# Mutating a minibinder against a recombination protein O domain

The target was a recombination protein O N-terminal domain-containing protein from Mycoplasmopsis felis, and the sequence used may represent just one domain of it.

Target sequence: MINGIVLEIHQTGENDFLVSFFTSNDLLTLYTQGLNKQTSKNRNNLQIGSIVEIEYFKARLKDKIGRMKKVNLLVNISLIDIKINLFVSDIVKLFKNINQKNHLYNEYLTHIKKINQDNVDLFLAYFYAQAHYLFWCPT

Starting minibinder, 65 residues: DFVTEEEFNEIIDAFYSELPNLSDRKRPVVDIFVEQLHKIAKNKGITVETLKEFLELEKDFLNRL

Here is the predicted structure of the unmutated complex.
């Protein structure tokens, strides 16, 4: 079980989905079925930009994708506000290419509840600076 | 309520004076962040309280780094 930020939900077939998560250790992509169904309990917990607790089965082979078991919502972010929606879109673009141990997950977790339409551009500037430290000052 | 240009410069000078020793790689990143804050302050305004809050976030991170 691990915690992560929901980055993307990609439908790969009629009932087949790949879900990408950003964690403090890496990017995690998991396979699941049935997110298009009204009865899907996971569907409502997989809001883009929200922080979730993830139960999953690891792939046995290096090149195989693990399988999502259960997702519980820890912190929700409302995307109704256009500025916050654009912020989350930019965060997804920033985080989806970071497949390494990082401090960015914890910074996002720390600040997500404080982000609003008035300070979202300040937080975006902050997160871009934090990412530069990761690339220019790797640990 | 919004920080003036003079207040911004005074707060930034104090911020830089309080930073830990920065490597050559970190200083340009700090400068980029400060410039982004300056642009936001000019374009829509930032309160003194908000400016200090975000500078303190950066300082706290730099002390952990």
């Amino acid at each position: 079980m691990i915690n992560g930020i929901v980055l993307e939900i990609h439908q790969t077939g009629e009932n087949d989905f790949l879900v990408s998560f950003f964690t403090s250790n890496d990017l995690l992509t998991l396979y699941t079925q049935g997110l298009n169904k009204q009865t899907s309990k996971n569907r409502n917990n997989l809001q883009i930009g929200s922080i979730v607790e993830i139960e999953y089965f690891k792939a046995r082979l290096k090149d195989k994708i693990g399988r999502m078991k259960k997702v519980n919502l820890l912190v929700n972010i409302s995307l109704i506000d256009i500025k916050i929606n654009l912020f989350v879109s930019d965060i997804v673009k920033l985080f989806k290419n970071i497949n390494q141990k990082n401090h960015l997950y914890n910074e996002y977790l720390t600040h997500i509840k404080k982000i609003n339409q008035d300070n979202v551009d300040l937080f975006l500037a902050y997160f871009y600076a934090q990412a530069h430290y990761l690339f220019w000052c790797p640990t | 309520d919004f920080v003036t240009e003079e207040e911004f410069n005074e707060i930034i000078d104090a911020f830089y004076s309080e930073l830990p020793n920065l490597s050559d790689r970190k200083r340009p990143v700090v400068d980029i962040f400060v410039e982004q804050l300056h642009k936001i302050a000019k374009n829509k305004g930032i309160t003194v309280e908000t400016l200090k809050e975000f500078l303190e976030l950066e300082k706290d991170f730099l002390n952990r780094l």

The site was largely helical. Target residues L122, F123, A125, Y126, A129, Y133 and W136 formed a mostly hydrophobic strip, with polar groups such as E107, D121 and Q130 nearby. The binder met this surface with its second and third helices and the loop between them.

All structures and binding effects described here were predicted by computation, and none was measured. Each step mutated the template, meaning the best binder up to that point, and was judged against it.

## Step 1: I32→V

Binder residue I32, in helix 2, had no steady contact with the target, and valine shortened it by one carbon. The variant came out far behind in the prediction and was dropped. It could not be placed on the target with confidence, a result the contacts did not explain.

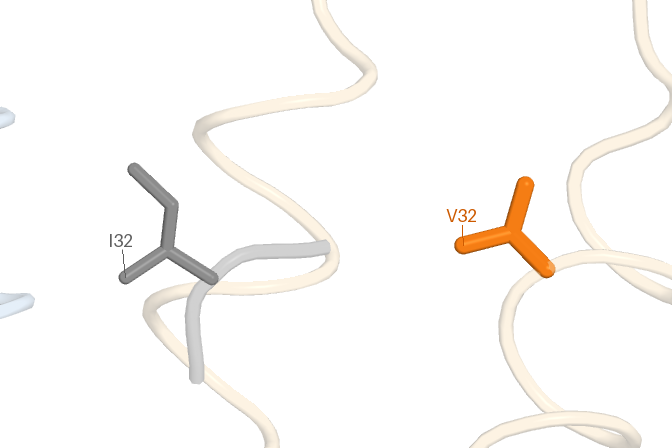
I32→V laid onto the template's pose, with the old side chain gray and the new one orange; target residues, blue in close-ups, are too distant to appear here. The close-ups each come from a single predicted structure, whose polar contacts are dashed; a bond that most other predictions lack is treated as absent in the text.

## Step 2: F33→Y/I40→L/F54→Y

In helix 2, F33 lay against target A125, Y126 and A129, and I40 against target D121 and L122. F54, in helix 3, covered target L122 and F123. The prediction put the triple mutant far behind, leaving the template unchanged. No reliable pose emerged. New hydroxyls or altered branching may have disturbed the packing, but their effects could not be separated.

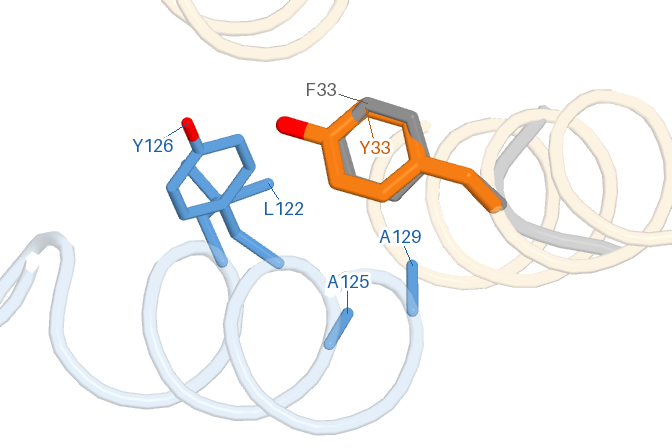
F33→Y overlaid on the template's pose, with target L122, A125, Y126 and A129.

## Step 3: K26→E

K26, in helix 2, rested on target Y133 and C137, and glutamate reversed its charge. This variant came out far ahead in the prediction and became the template. E26 only grazed the same residues, so no new contact accounted for the gain. One possibility is that an acid eased repulsion between the binder's consecutive basic residues R25, K26 and R27.

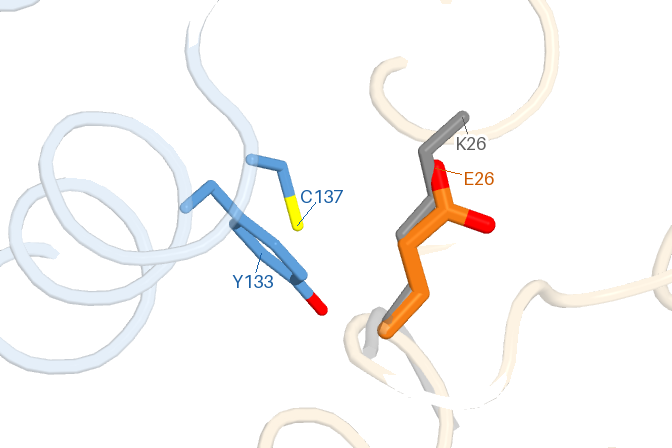
K26→E beside target Y133 and C137.

## Step 4: F33→H

Histidine replaced the helix 2 phenylalanine that covered target A125, Y126 and A129. In the prediction the mutant fell far behind, and F33 stayed. H33 reached the same partners, which suggested a problem of chemistry: two alanine methyl groups and a tyrosine ring probably offered a smaller, more polar ring little in return for shedding its water.

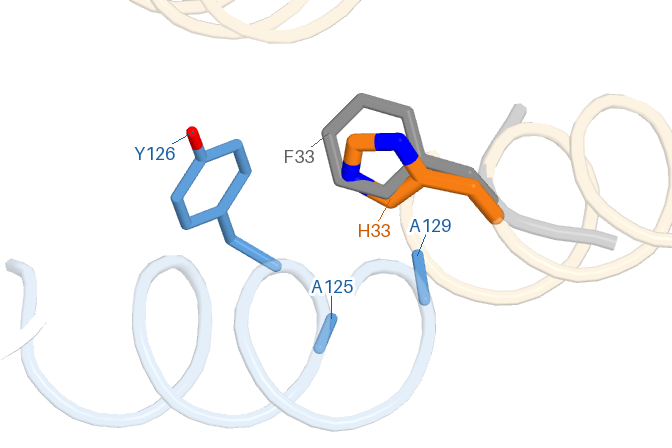
F33→H with target A125, Y126 and A129.

## Step 5: P28→H

P28 sat in helix 2 without a steady partner on the target. With histidine there, the design came out ahead in the prediction, and H28 joined E26 in the template. The new ring lay against target W136. That contact may have supplied the gain, although removing proline, which lacks the backbone NH used in helical hydrogen bonds, could also have helped.

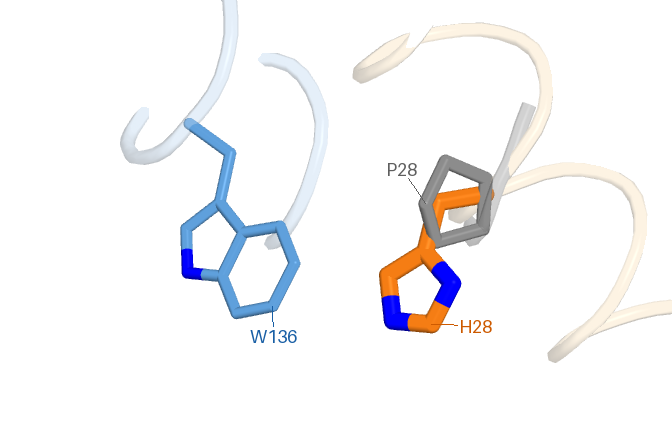
P28→H next to target W136.

## Step 6: I32→V

I32 still lacked a steady target contact when valine was tried in the template carrying E26 and H28. This time the prediction was about level, and isoleucine was retained. V32 made no lasting contact either. The contrast with step 1 suggested that the cost of a mutation depended on the surrounding sequence.

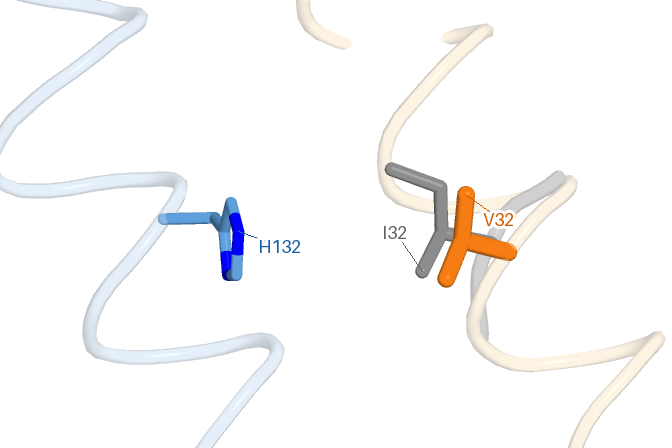
I32→V near target H132.

## Step 7: H28→S/V29→M/F54→S

In helix 2, H28 touched target W136, while V29 sat among target A129, H132 and Y133. F54 of helix 3 met target N119, L122 and F123. The combination came out far behind in the prediction and was discarded. It had no dependable pose. Losing two rings while lengthening V29 could have left gaps in some places and crowding in another.

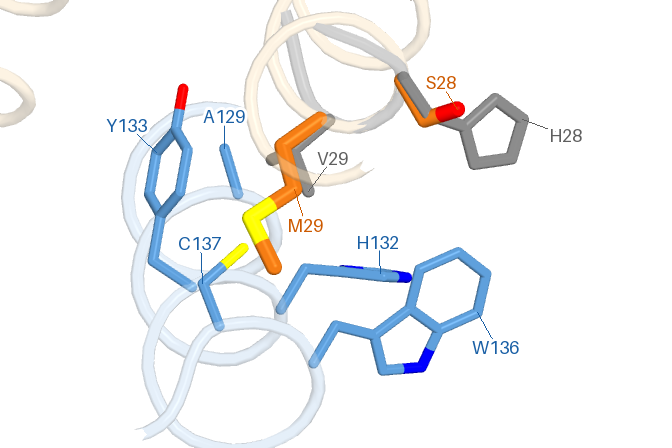
V29→M and H28→S laid onto the template's pose, with target A129, H132, Y133, W136 and C137.

## Step 8: T50→Q

T50, in helix 3, only brushed target L122. The longer glutamine finished roughly even in the prediction, so the template kept threonine. Q50 leaned on target L122 and hydrogen-bonded to the backbone of target D118, while binder K44 came near the similarly charged target K83. These changes may have offset one another, or an exposed hydrogen bond may simply have been worth little.

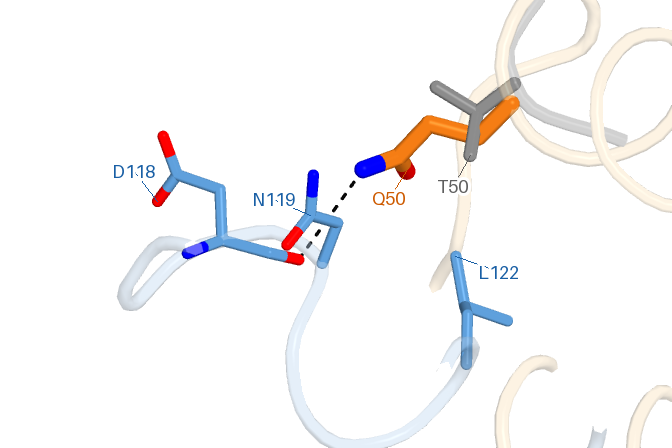
T50→Q with target D118, N119 and L122.

## Step 9: R25→Y/F54→K/E58→D

R25, in helix 2, hydrogen-bonded to the backbone of target W136. In helix 3, F54 contacted target N119, L122 and F123, and E58 hydrogen-bonded to target Q130 and Y133. Together the mutations landed far behind in the prediction, and none was kept. The binder's placement became uncertain. A charge on a hydrophobic patch and disrupted hydrogen bonds were both plausible causes.

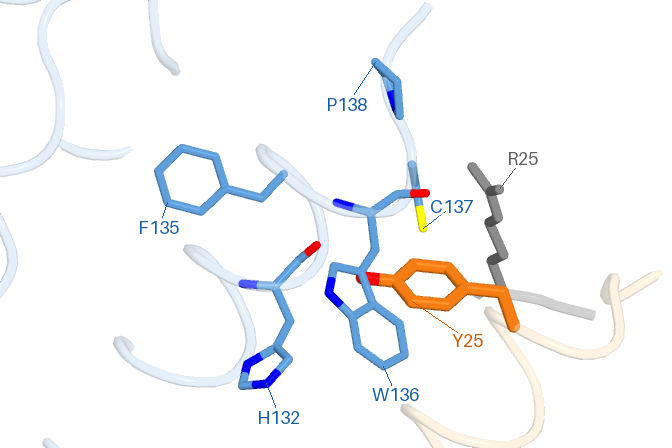
R25→Y superimposed on the template's pose, with target H132, F135, W136, C137 and P138.

## Step 10: I40→Q/F54→M/F61→I

I40 of helix 2 lay on target D121 and L122. In helix 3, F54 met target N119, L122 and F123, and F61 met target H103, Q130 and Y133. The variant came out behind in the prediction and was set aside.

Q40 kept its partners and added a hydrogen bond to the backbone of target D121. M54 exchanged target N119 for Y126, and I61 exchanged target Y133 for E107. Among other shifts, binder K44 lost its bond to the backbone of target D118 and approached target K83. The replacements perhaps filled the surface less well than the two flat rings, although no single mutation could be blamed.

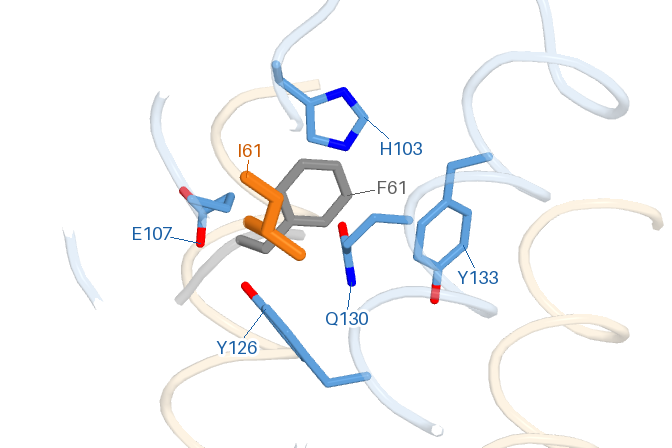
F61→I with target H103, E107, Y126, Q130 and Y133.

## Step 11: Q36→S

Q36, in helix 2, made glancing contact with target A125. Shortening it to serine left the prediction essentially unchanged, and the template stood. S36 touched the same alanine just as lightly, so the longer side chain had probably contributed little.

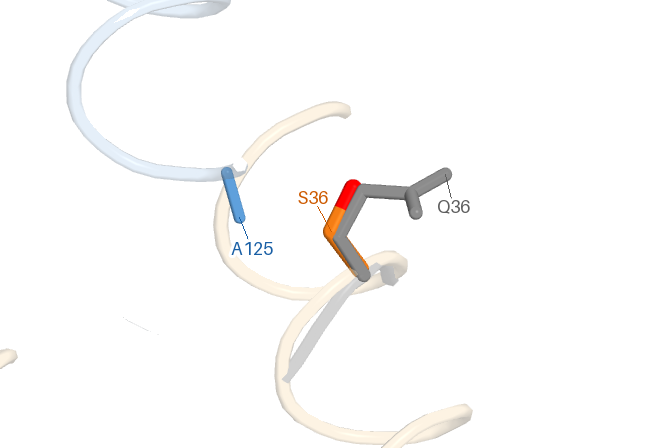
Q36→S beside target A125.

## Step 12: F61→D

Aspartate replaced the helix 3 ring that rested on target H103, Q130 and Y133. The prediction placed this mutant far behind, and F61 remained. D61 hydrogen-bonded to target Y126 and Q130 but sat near the negative charge of target E107, and binder K44 lost its bond to the backbone of target D118. Repulsion and lost aromatic packing likely outweighed the new hydrogen bonds.

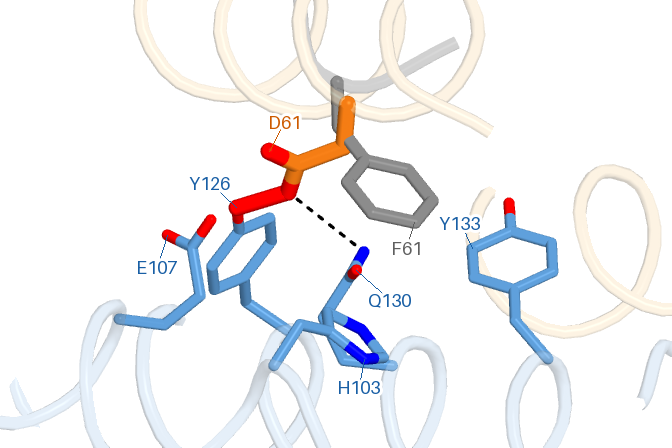
F61→D among target H103, E107, Y126, Q130 and Y133.

## Step 13: I12→V/T50→Q/L57→F

I12, in helix 1, had no steady target contact. In helix 3, T50 skimmed target L122, and L57 lay against target H111 and Y126. This set came out ahead in the prediction, and all three mutations entered the template.

V12 stayed off the interface, and Q50 settled against target L122. F57 kept the leucine's partners while also reaching target K114 and F123. Because T50→Q alone had changed little, fuller packing by the phenylalanine was a reasonable explanation, but L57→F was never tested by itself.

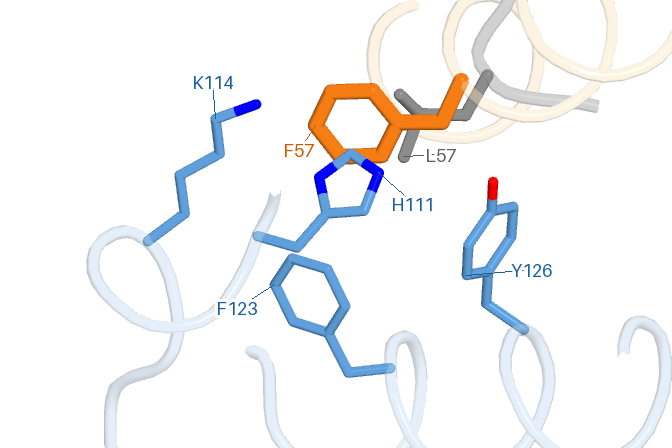
L57→F with target H111, K114, F123 and Y126.

## Step 14: R25→K/V29→A/F54→A

In helix 2, R25 bonded to the backbone of target W136, and V29 contacted target A129, H132 and Y133. From helix 3, F54 covered target N119, L122 and F123. The mutant trailed far behind in the prediction and was not adopted. No convincing bound arrangement was found. The alanines probably removed packing at separate parts of the strip, and lysine may have been an imperfect substitute for arginine.

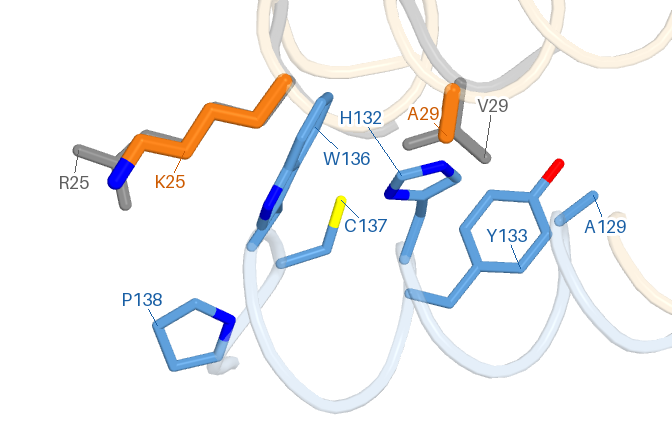
V29→A and R25→K with target A129, H132, Y133, W136, C137 and P138.

## Step 15: V29→G

Glycine removed the helix 2 side chain that fitted among target A129, H132 and Y133. The design came out behind in the prediction, so valine stayed. G29 retained only a faint contact with target Y133. Nearby, binder R25 moved its hydrogen bond from the backbone of target W136 to that of Y133, binder I32 shifted from target W136 to A129, and binder E26 left target C137. Lost packing and glycine's tendency to loosen helices could both have contributed.

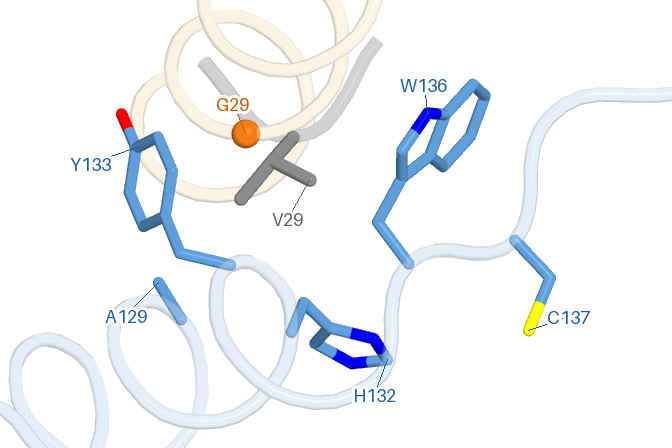
V29→G with target A129, H132, Y133, W136 and C137.

## Step 16: F33→Y

Tyrosine added a hydroxyl to the helix 2 ring facing target A125, Y126 and A129. Variant and template were about level in the prediction, and F33 was kept. Y33 preserved the same contacts. Set beside the histidine result, this suggested that the patch suited a six-membered carbon ring and could tolerate a polar tip. It also made F33→Y a less likely sole cause of the loss in step 2, though the template had since changed.

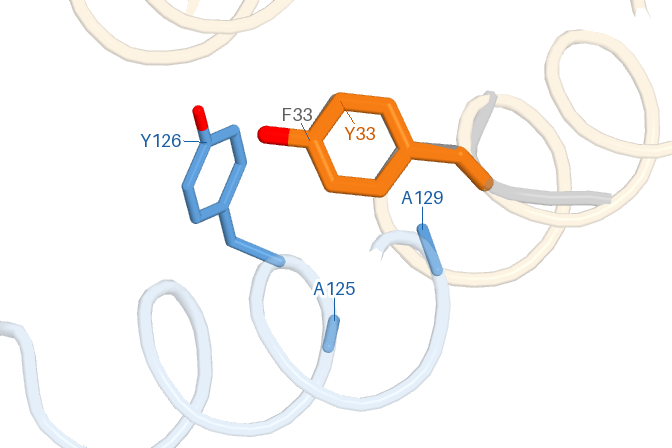
F33→Y against target A125, Y126 and A129.

## Step 17: F33→W/F61→Y/L62→Y

F33 of helix 2 lay over target A125, Y126 and A129. In helix 3, F61 touched target H103, Q130 and Y133, and L62 also met that tyrosine. Enlarging all three sent the design far behind in the prediction, and the template held. The variant lacked a trustworthy pose. Crowding was a possible cause, but it could not be traced to one position.

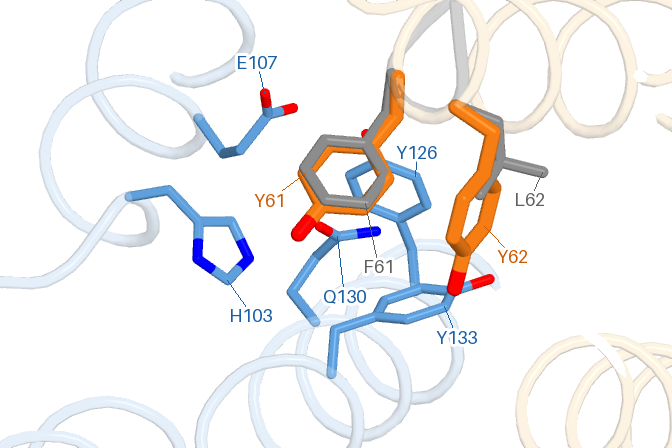
F61→Y and L62→Y laid onto the template's pose, with target H103, E107, Y126, Q130 and Y133.

## Step 18: E58→M

E58, in helix 3, hydrogen-bonded to target Q130 and Y133 and also leaned on the latter. Methionine came out about even in the prediction and was not carried forward. M58 lay against target Y126 instead. Elsewhere, binder D24 gained contact with target W136, binder R25 moved to target Y133, and binder E26 and I32 lost their contacts. The glutamate's hydrogen bonds were apparently replaceable, perhaps because new packing compensated.

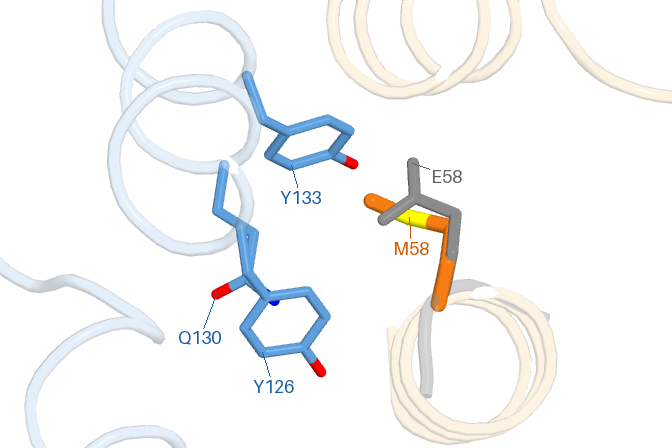
E58→M with target Y126, Q130 and Y133.

## The resulting design: I12→V/K26→E/P28→H/T50→Q/L57→F

The template from step 13 was the best design overall. It came out far ahead of the starting binder in the prediction, with a confidently modelled interface.

Final sequence: DFVTEEEFNEIVDAFYSELPNLSDRERHVVDIFVEQLHKIAKNKGITVEQLKEFLEFEKDFLNRL

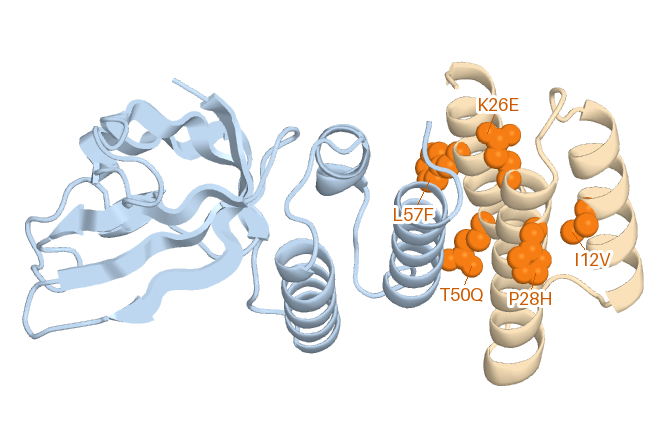
The whole final complex, with the target pale blue, the binder pale orange and the side chains that differ from the start shown as orange spheres.

## What the target wanted from a binder

The predictions favored close hydrophobic packing from two helices. On binder helix 2, this meant valine at 29 against target A129, H132 and Y133, and phenylalanine or tyrosine at 33 over target A125, Y126 and A129. Glutamate was strongly preferred to lysine at binder position 26, and histidine was preferred to proline at 28, beside target W136.

On binder helix 3, the favored design had phenylalanines at 54, 57 and 61, spanning the target surface from L122 and F123 to Y133. Every variant that replaced F54 fell behind, but the evidence for both 54 and 57 came only from combined mutations. Binder R25 bonded to the backbone of target W136, and binder K44 and R64 formed salt bridges with target D121 and E107 respectively, though none was tested alone. Binder positions 36, 50 and 58 tolerated the single substitutions tried.

The predictions argued against glycine at binder position 29, histidine at 33, aspartate at 61 near target E107, and shrinking or enlarging several packing residues at once. Added hydrogen bonds did not by themselves improve predicted binding, and keeping the target's hydrophobic strip covered appeared to matter more.